Side-chain replacements in a nanobody designed against a phage baseplate assembly protein

The target was a phage baseplate assembly protein from Gammaproteobacteria.

Target sequence: MSSASGAAVEGESHLKQSIEDILLTPVGSRLMRREYGSALFSLLDQPDNEVTRLRLISAAVIALWKWEPRITPTQITFESVAQGARTMTISAQRSDSLSAITTDITI

Starting nanobody, numbered sequentially along the chain: QVQLVESGGGLVQVGGSLRLSCVVSGSVFDIEAMGWYRQAPGKRREMVADIIILGVPIYAGSVKGRFTISRDNAKKTSYLQMNNVKPEDTGVYYCRLLSSGDYWGQGTQVTVSS

Structure prediction before any mutation:
């Protein structure tokens, strides 16, 4: 019989993978679900400023709200790293439990 | 036409609390974010907190766990609850509204003293 703790870890891992897949899949790139994904990529050619950062974060939240109903984003921290890389830390509460999930997405 | 009016600034003791409010007047289309930024003497203006269209808050790391941003969309008002304030929180706090335009208030002074 599978360990319950092992199943819980895999469930959290699958949620993090789903979050990453949603955010890193451009809208329109899936033949069966053209609405699936995020608009992040349409913003990547914009100037790197605080307005573009807010719009990137908003695009991420909208995509997760649409496509990952098992979580509710609770907080987002955004850090710019060297060489134009950007890291978004997403904190969310699972809809089916009190547990929190936190994941980092590098863009 | 669009005006942002901040209130609630002032003097607060280290470890104390302060609540800032920002009311938006005028015609505003499609609010993307309402938030708070601050500028300490000799430093660049920095984001403190923003709240976006689905009510999700965004915080600077330096204020996470101490400050809480909220928004009342019906009143077009943003609130910043500042708890456990530190000397580093001293500065001019600006309300910002991102919509079809990018609007800023005139700022309100927050001074943290011992």
């Amino acid at each position: 019989m599978s360990s319950a703790s092992g199943a819980a870890v895999e469930g959290e891992s699958h949620l993090k993978q789903s979050i990453e897949d949603i955010l890193l899949t451009p809208v329109g790139s899936r033949l069966m679900r053209r609405e699936y994904g995020s608009a992040l990529f349409s913003l990547l050619d914009q100037p790197d400023n605080e307005v573009t950062r807010l719009r990137l974060i908003s695009a991420a939240v909208i995509a997760l709200w649409k496509w990952e109903p098992r979580i509710t984003p609770t907080q987002i921290t955004f850090e710019s790293v060297a060489q134009g890389a950007r890291t978004m830390t997403i904190s969310a509460q699972r809809s089916d439990s009190l547990s929190a999930i936190t994941t980092d997405i590098t863009i | 036409q669009v005006q942002l009016v901040e209130s609630g600034g002032g003097l607060v003791q280290v470890g104390g609390s302060l609540r800032l409010s920002c009311v938006v007047s005028g015609s505003v289309f499609d609010i993307e974010a309402m938030g708070w930024y601050r500028q300490a003497p000799g430093k660049r203006r920095e984001m403190v907190a923003d709240i976006i269209i689905l009510g999700v808050p965004i915080y600077a790391g330096s204020v996470k766990g101490r400050f809480t941003i909220s928004r009342d969309n019906a009143k077009k008002t943003s609130y910043l609850q500042m708890n456990n304030v530190k000397p580093e929180d001293t500065g001019v706090y600006y309300c910002r509204l991102l919509s079809s335009g990018d609007y800023w208030g005139q700022g309100t002074q927050v001074t943290v003293s011992s």

All structures and binding outcomes here were predicted by computer, and none was measured in the lab.

The first variant, L54G, was predicted to bind worse than the starting design, which served as the initial baseline. In the binder's CDR2, Leu54 had rested against Val61 and Trp65 on a target helix. Glycine has no side chain to cover that hydrophobic surface, a likely reason for the loss, although the variant could not be placed reliably on the target.

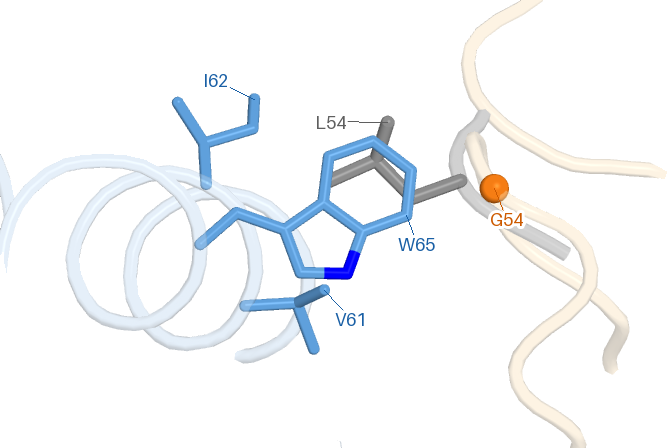
L54G beside target Val61, Ile62 and Trp65, with the old side chain in gray, the new residue in orange and the target in blue. The close-ups each come from a single predicted structure, whose polar contacts are dashed; a bond that most other predictions lack is treated as absent in the text.

Predicted binding was much weaker with I53M, V56R and L98I together. Binder Ile53 had touched target Ile62, binder Val56 had sat among target Val61, Pro73 and Ile76, and Leu98 in CDR3 had met target Val51. No dependable binding arrangement emerged. A long, charged arginine seemed poorly suited to the nonpolar surroundings of position 56, but the three effects could not be separated.

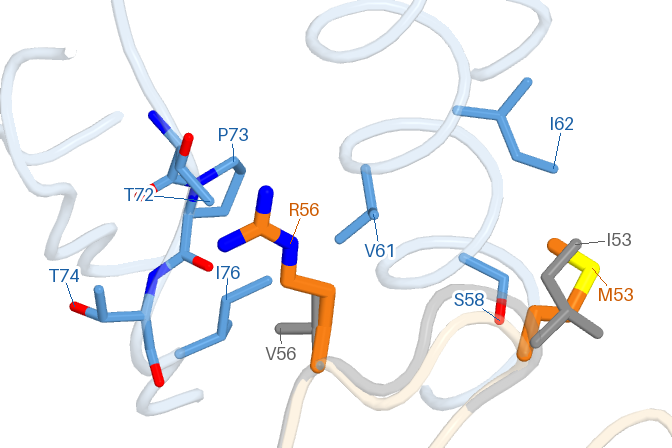
V56R and I53M overlaid on the baseline pose, near target residues including Val61, Ile62, Pro73 and Ile76.

F29P, in CDR1, was predicted to be tolerated, with binding about unchanged. Neither phenylalanine nor proline made a lasting contact with the target, which probably explained why so drastic a chemical change mattered so little. It was not carried forward.

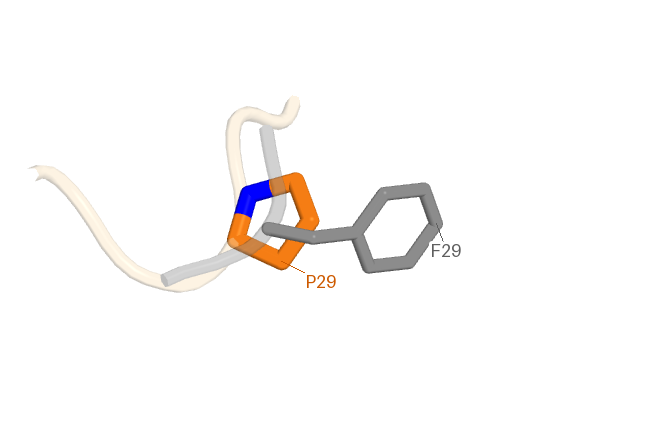
F29P, with no target residue near enough to be drawn.

The I58Y variant was expected to be a much weaker binder. Ile58 in CDR2 had leaned on target Ile57, a pairing of two aliphatic side chains. Tyrosine's rigid ring and polar hydroxyl may have been hard to fit there, though the modelled complex was too uncertain to show it.

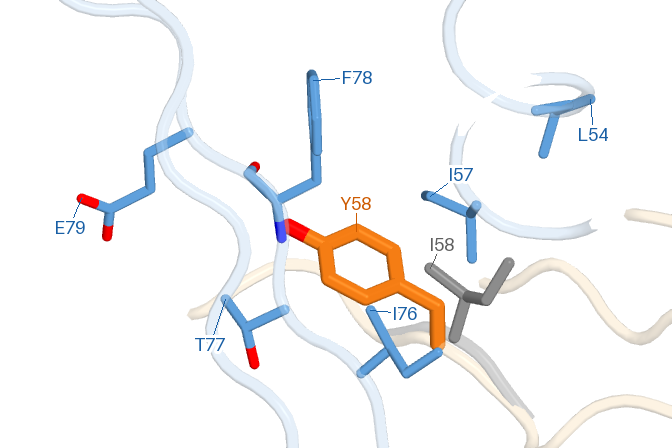
I58Y overlaid on the baseline pose, near target residues including Leu54, Ile57, Ile76 and Phe78.

V56S was predicted to be severely damaging. Binder Val56 had bridged Val61 on the target helix and Pro73 and Ile76 on a target strand, whereas the serine variant had no well-defined placement. Serine is small and polar, so this single replacement suggested that the spot needed nonpolar bulk, consistent with the earlier variant containing arginine.

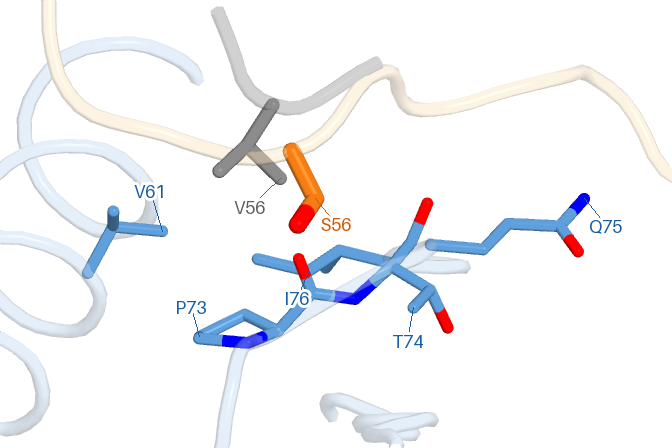
V56S overlaid on the baseline pose, with target Val61 and Pro73 through Ile76.

With R96N in CDR3, the nanobody was predicted to bind worse. Binder Arg96 had lain against target Glu50, and the new complex was too doubtful for contacts to be assigned. Asparagine is shorter and neutral, so it may have lost both the reach and the favorable charge next to that acidic residue.

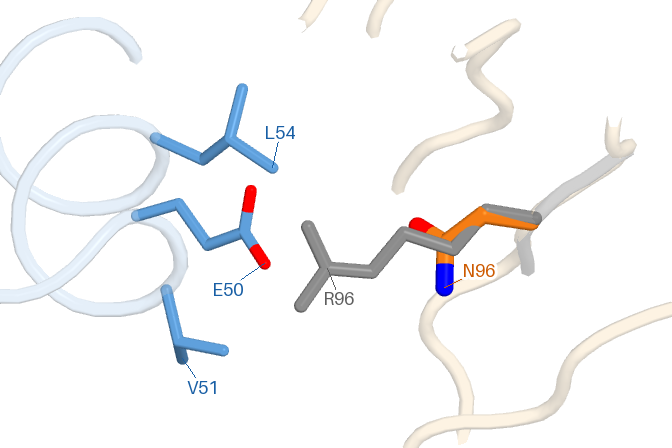
R96N overlaid on the baseline pose, with target Glu50, Val51 and Leu54.

E32D made predicted binding weaker. Glu32 in CDR1 had formed a salt bridge with target Arg55. Aspartate keeps the negative charge on a side chain one carbon shorter, so reach probably mattered as well as charge, although there was no trustworthy structure of the new complex to check.

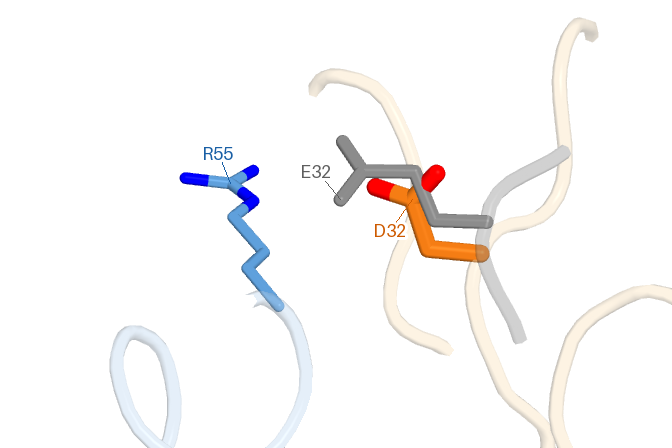
E32D beside target Arg55.

The combination of M34A, P57L and S100G was predicted to be advantageous and became the baseline. Binder positions 34 in CDR1 and 100 in CDR3 had no persistent target contact before or after. In CDR2, Pro57 had made a backbone hydrogen bond with target Ile76. Leu57 kept it, added another with target Thr74 and packed against target Gln75, while binder Tyr59 gained a backbone bond with target Phe78. Proline lacks an amide hydrogen, so replacing it plausibly let CDR2 pair more fully with the target strand, though P57L was never tested alone.

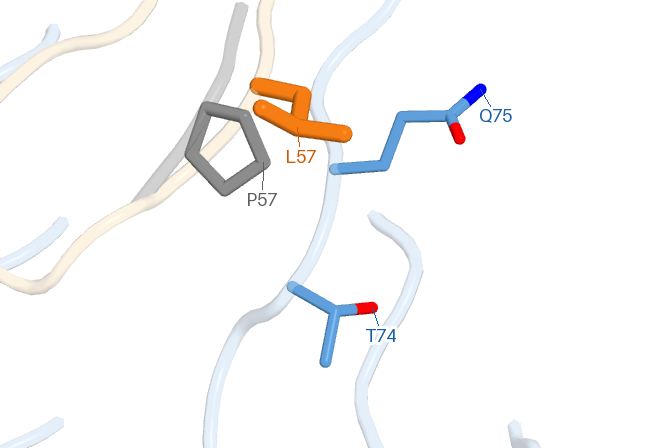
P57L beside target Thr74 and Gln75.

Adding I58W and D102Y gave a variant predicted to bind far worse than this new baseline. Binder Ile58 had contacted target Ile57, while Asp102 in CDR3 had only grazed target Val51. Where the new side chains would sit was unclear. Like I58Y, the result suggested that position 58 had little room for a large aromatic ring, but D102Y may have contributed.

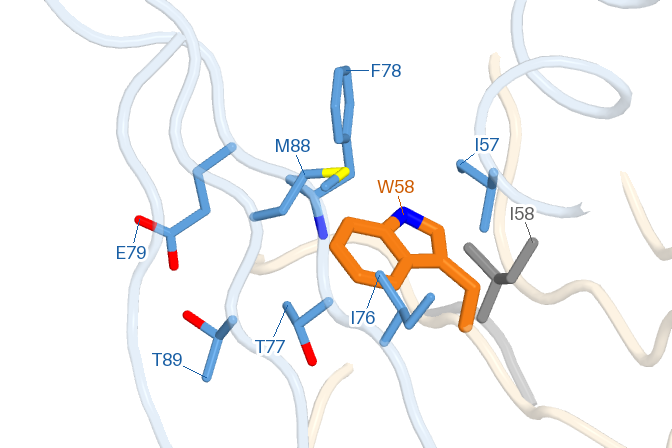
I58W overlaid on the baseline pose, near target residues including Ile57, Ile76, Phe78 and Met88.

A variant carrying E32S, L57P and I58L was expected to be a far weaker binder, and it found no convincing position on the target. Serine could not replace binder Glu32 in the salt bridge to target Arg55, and proline removed the amide hydrogen that binder Leu57 had probably offered to target Thr74. Either could have been costly, so the effect of I58L, next to target Ile57, could not be read.

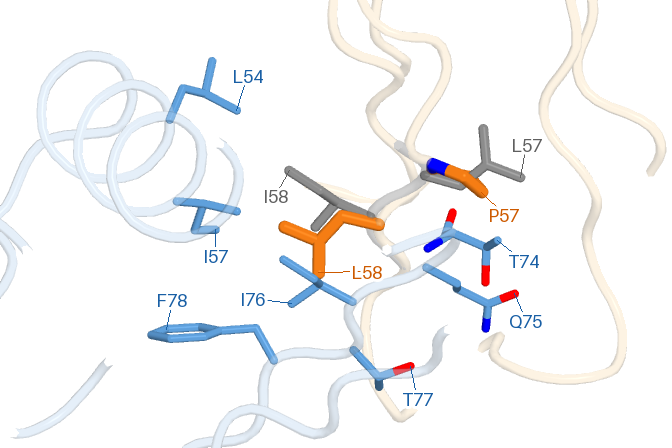
I58L and L57P overlaid on the baseline pose, with target Leu54, Ile57 and Thr74 through Phe78.

Predicted binding was weaker for F29S, E32R and L54I together. Binder position 29 still made no regular contact. Binder Leu54 had touched target Trp65 in this baseline, and isoleucine touched both Val61 and Trp65, so hydrophobic contact survived. Binder Arg32, however, lost the salt bridge to target Arg55 and made no stable contact in its place. The charge reversal was the likeliest cause, though it was not isolated.

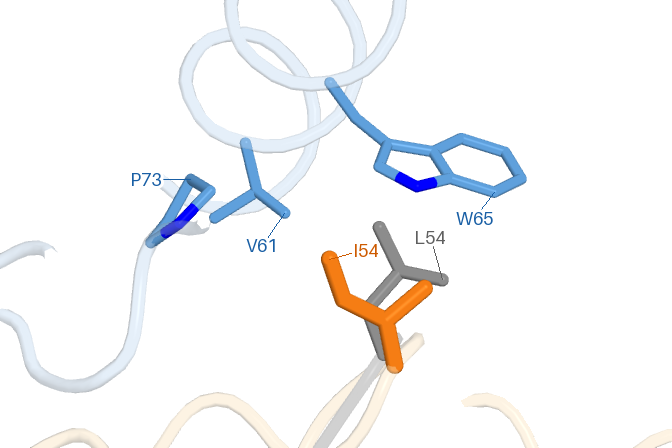
L54I beside target Val61, Trp65 and Pro73.

On its own, I52G was predicted to be highly damaging. Ile52 in CDR2 had packed against target Ile57, and with glycine the binding geometry became uncertain. Removing the side chain may have left a gap against the helix and also made CDR2 more flexible.

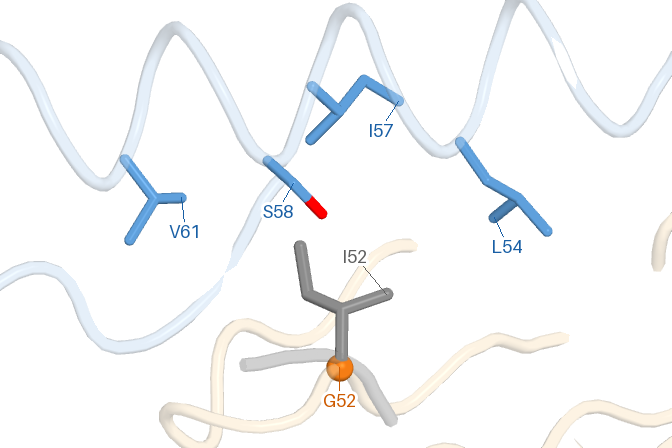
I52G overlaid on the baseline pose, with target Leu54, Ile57, Ser58 and Val61.

The variant with L54V, Y59H and L98I was predicted to bind much worse. Binder Leu54 and Leu98 had met target Trp65 and Val51, respectively, while Tyr59 in CDR2 had lain against target Gln75 and made backbone bonds with target Ile76 and Phe78. Valine and isoleucine branch closer to the backbone than leucine and can pack quite differently, but without a reliable model of the complex, no single replacement could be blamed.

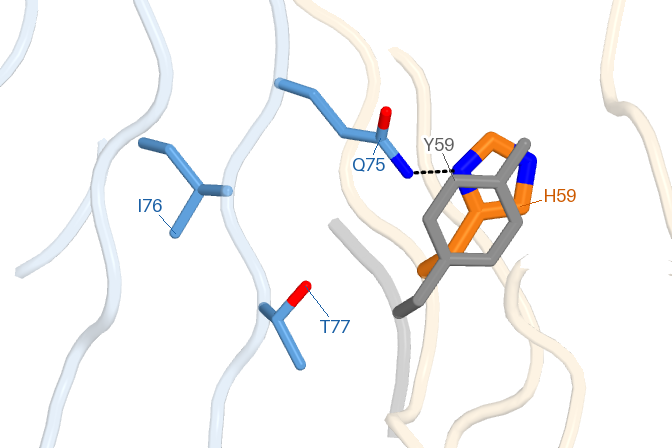
Y59H beside target Gln75, Ile76 and Thr77.

Pairing I53M with Y59H was predicted to be damaging. Binder Met53 kept isoleucine's contacts with target Val61 and Ile62 but lost Ser58. Binder His59 retained the backbone bond to target Ile76 while losing the bond to Phe78 and the packing against Gln75, and binder Leu57 lost its contact with Gln75 too. The strand pairing appeared to have loosened, although either replacement could have driven the result.

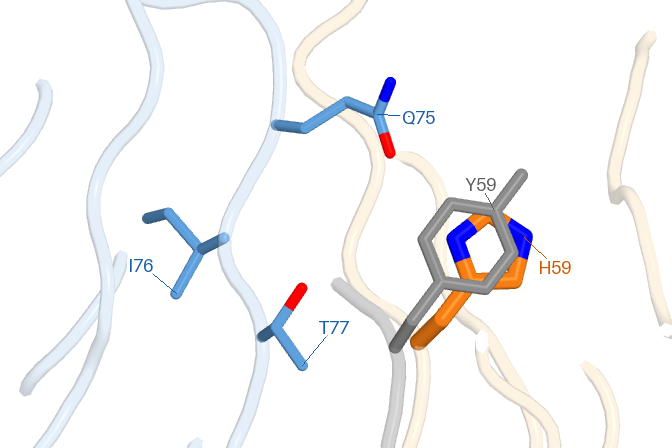
Y59H in the variant that also carried I53M, with target Gln75, Ile76 and Thr77.

With D30N and Y59L, the nanobody was expected to be a stronger binder, and both replacements entered the baseline. Position 30 in CDR1 had no consistent target contact in either form. Binder Leu59 did what tyrosine had done, packing against target Gln75 and bonding to the backbone of target Ile76 and Phe78. The contacts did not explain the gain, but they indicated that an aromatic ring was unnecessary at position 59.

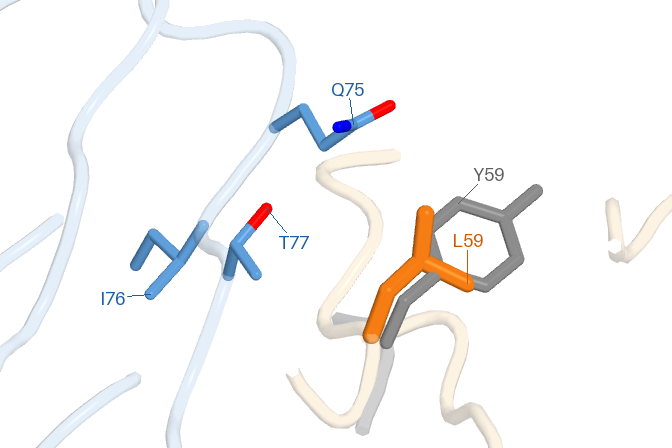
Y59L beside target Gln75, Ile76 and Thr77.

E32D combined with I52A left predicted binding far weaker. Both shortened an interface side chain: binder Glu32 had paired with target Arg55, and binder Ile52 had touched target Ile57. The variant could not be positioned with any certainty, but the outcome agreed with E32D alone and with I52G, suggesting that both positions needed their reach.

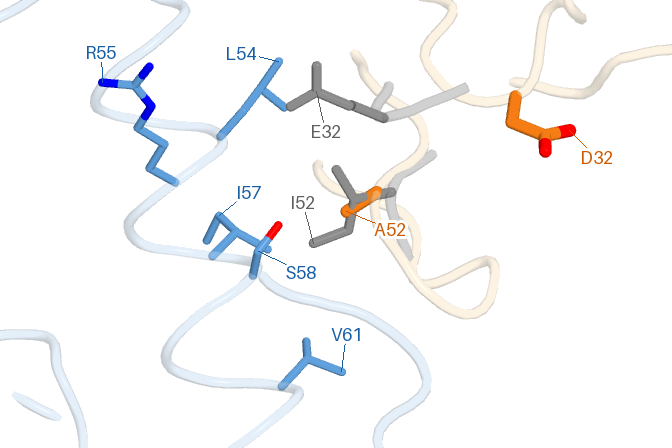
I52A and E32D with target Leu54, Arg55, Ile57, Ser58 and Val61.

Together, L54M and L57F were predicted to be strongly damaging. Binder Met54 kept target Trp65 but lost Val61, while binder Phe57 preserved the backbone bonds to target Thr74 and Ile76 and the contact with Gln75. Elsewhere, binder Ala33 gained contact with target Leu54, and binder Leu98 lost target Val51. These modest shifts did not fully account for so large a loss.

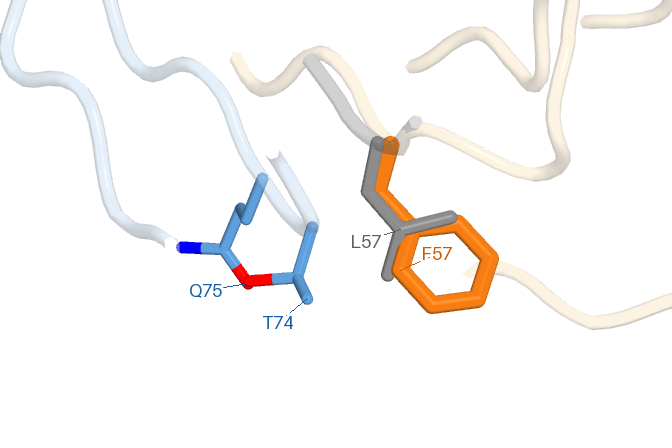
L57F beside target Thr74 and Gln75.

The A33N, D50E and G55F variant was expected to be a much weaker binder. Ala33 in CDR1 had brushed target Leu54, Asp50 in CDR2 had packed against that same residue, and binder Gly55 had only just reached target Thr74. Every replacement added bulk, so crowding was plausible, as was a need for glycine's backbone freedom in the loop. The predicted complex was too poorly defined to decide.

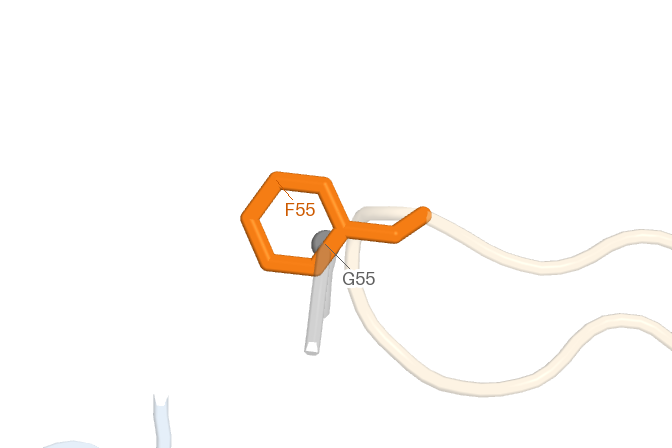
G55F, with no target residue close enough to be shown.

I58L alone was predicted to bind better and was kept. In the baseline, binder Ile58 had contacted target Ile57 and Phe78, and leucine held both while also reaching target Ile76. Framework Met47 gained contact with target Phe78, whereas binder Asp50, Ile52 and Val56 lost their respective contacts with target Leu54, Ile57 and Ile76. Moving the branch point without adding volume apparently suited this hydrophobic patch. The earlier loss with E32S, L57P and I58L therefore probably came from one or both of the other replacements.

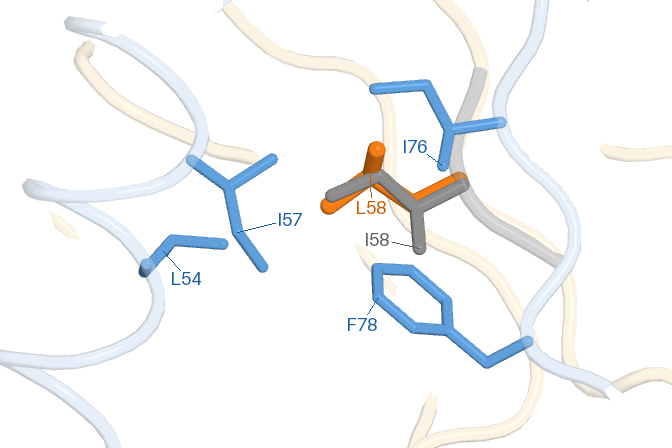
I58L with target Leu54, Ile57, Ile76 and Phe78.

That variant was the best overall. It carried D30N, M34A, P57L, I58L, Y59L and S100G, had a confidently modelled interface, and was predicted to bind far better than the starting nanobody.

Final sequence: QVQLVESGGGLVQVGGSLRLSCVVSGSVFNIEAAGWYRQAPGKRREMVADIIILGVLLLAGSVKGRFTISRDNAKKTSYLQMNNVKPEDTGVYYCRLLSGGDYWGQGTQVTVSS

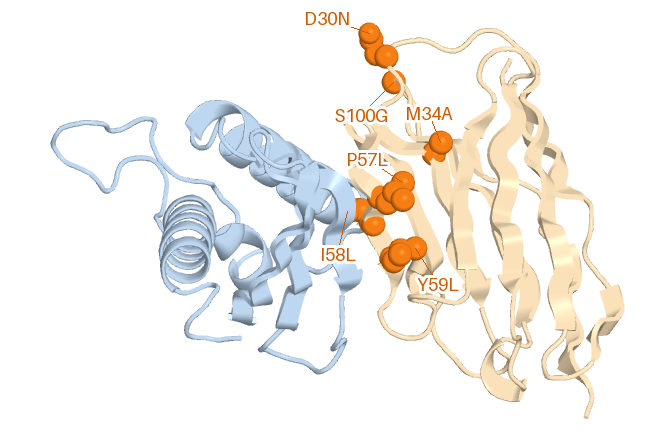
The whole final complex, with the target in pale blue, the binder in pale orange and side chains that differ from the start as orange spheres.

The predictions favored a binder whose CDR2 paired with the target strand while covering the neighboring helix with aliphatic side chains. Binder Leu57 and Leu59 made backbone bonds along target Thr74, Ile76 and Phe78, and both packed against target Gln75. Between them, binder Leu58 fitted against target Ile57, Ile76 and Phe78. The framework extended this surface, with Met47 and the backbone of Gly61 meeting target Phe78, and Lys64 touching target Thr77.

On the helix, the favored side chains were the binder's branched, nonpolar Ile52, Ile53, Leu54 and Val56, which together covered target Ser58, Val61, Ile62 and Trp65, with Val56 also reaching the strand. The predictions also preferred glutamate at binder position 32 for the salt bridge to target Arg55. Binder Leu98 remained against target Val51, though it was never changed alone, and arginine fared better than asparagine at binder position 96.

Single replacements in the binder argued against glycine at 52 or 54, serine at 56, tyrosine at 58 and a shorter acid at 32. Combined replacements argued less directly against proline at 57, arginine at 32 or 56, tryptophan at 58 and histidine at 59. Overall, predicted binding was strongest with a backbone free to pair with the strand, medium-sized aliphatic side chains across CDR2 and the salt bridge intact.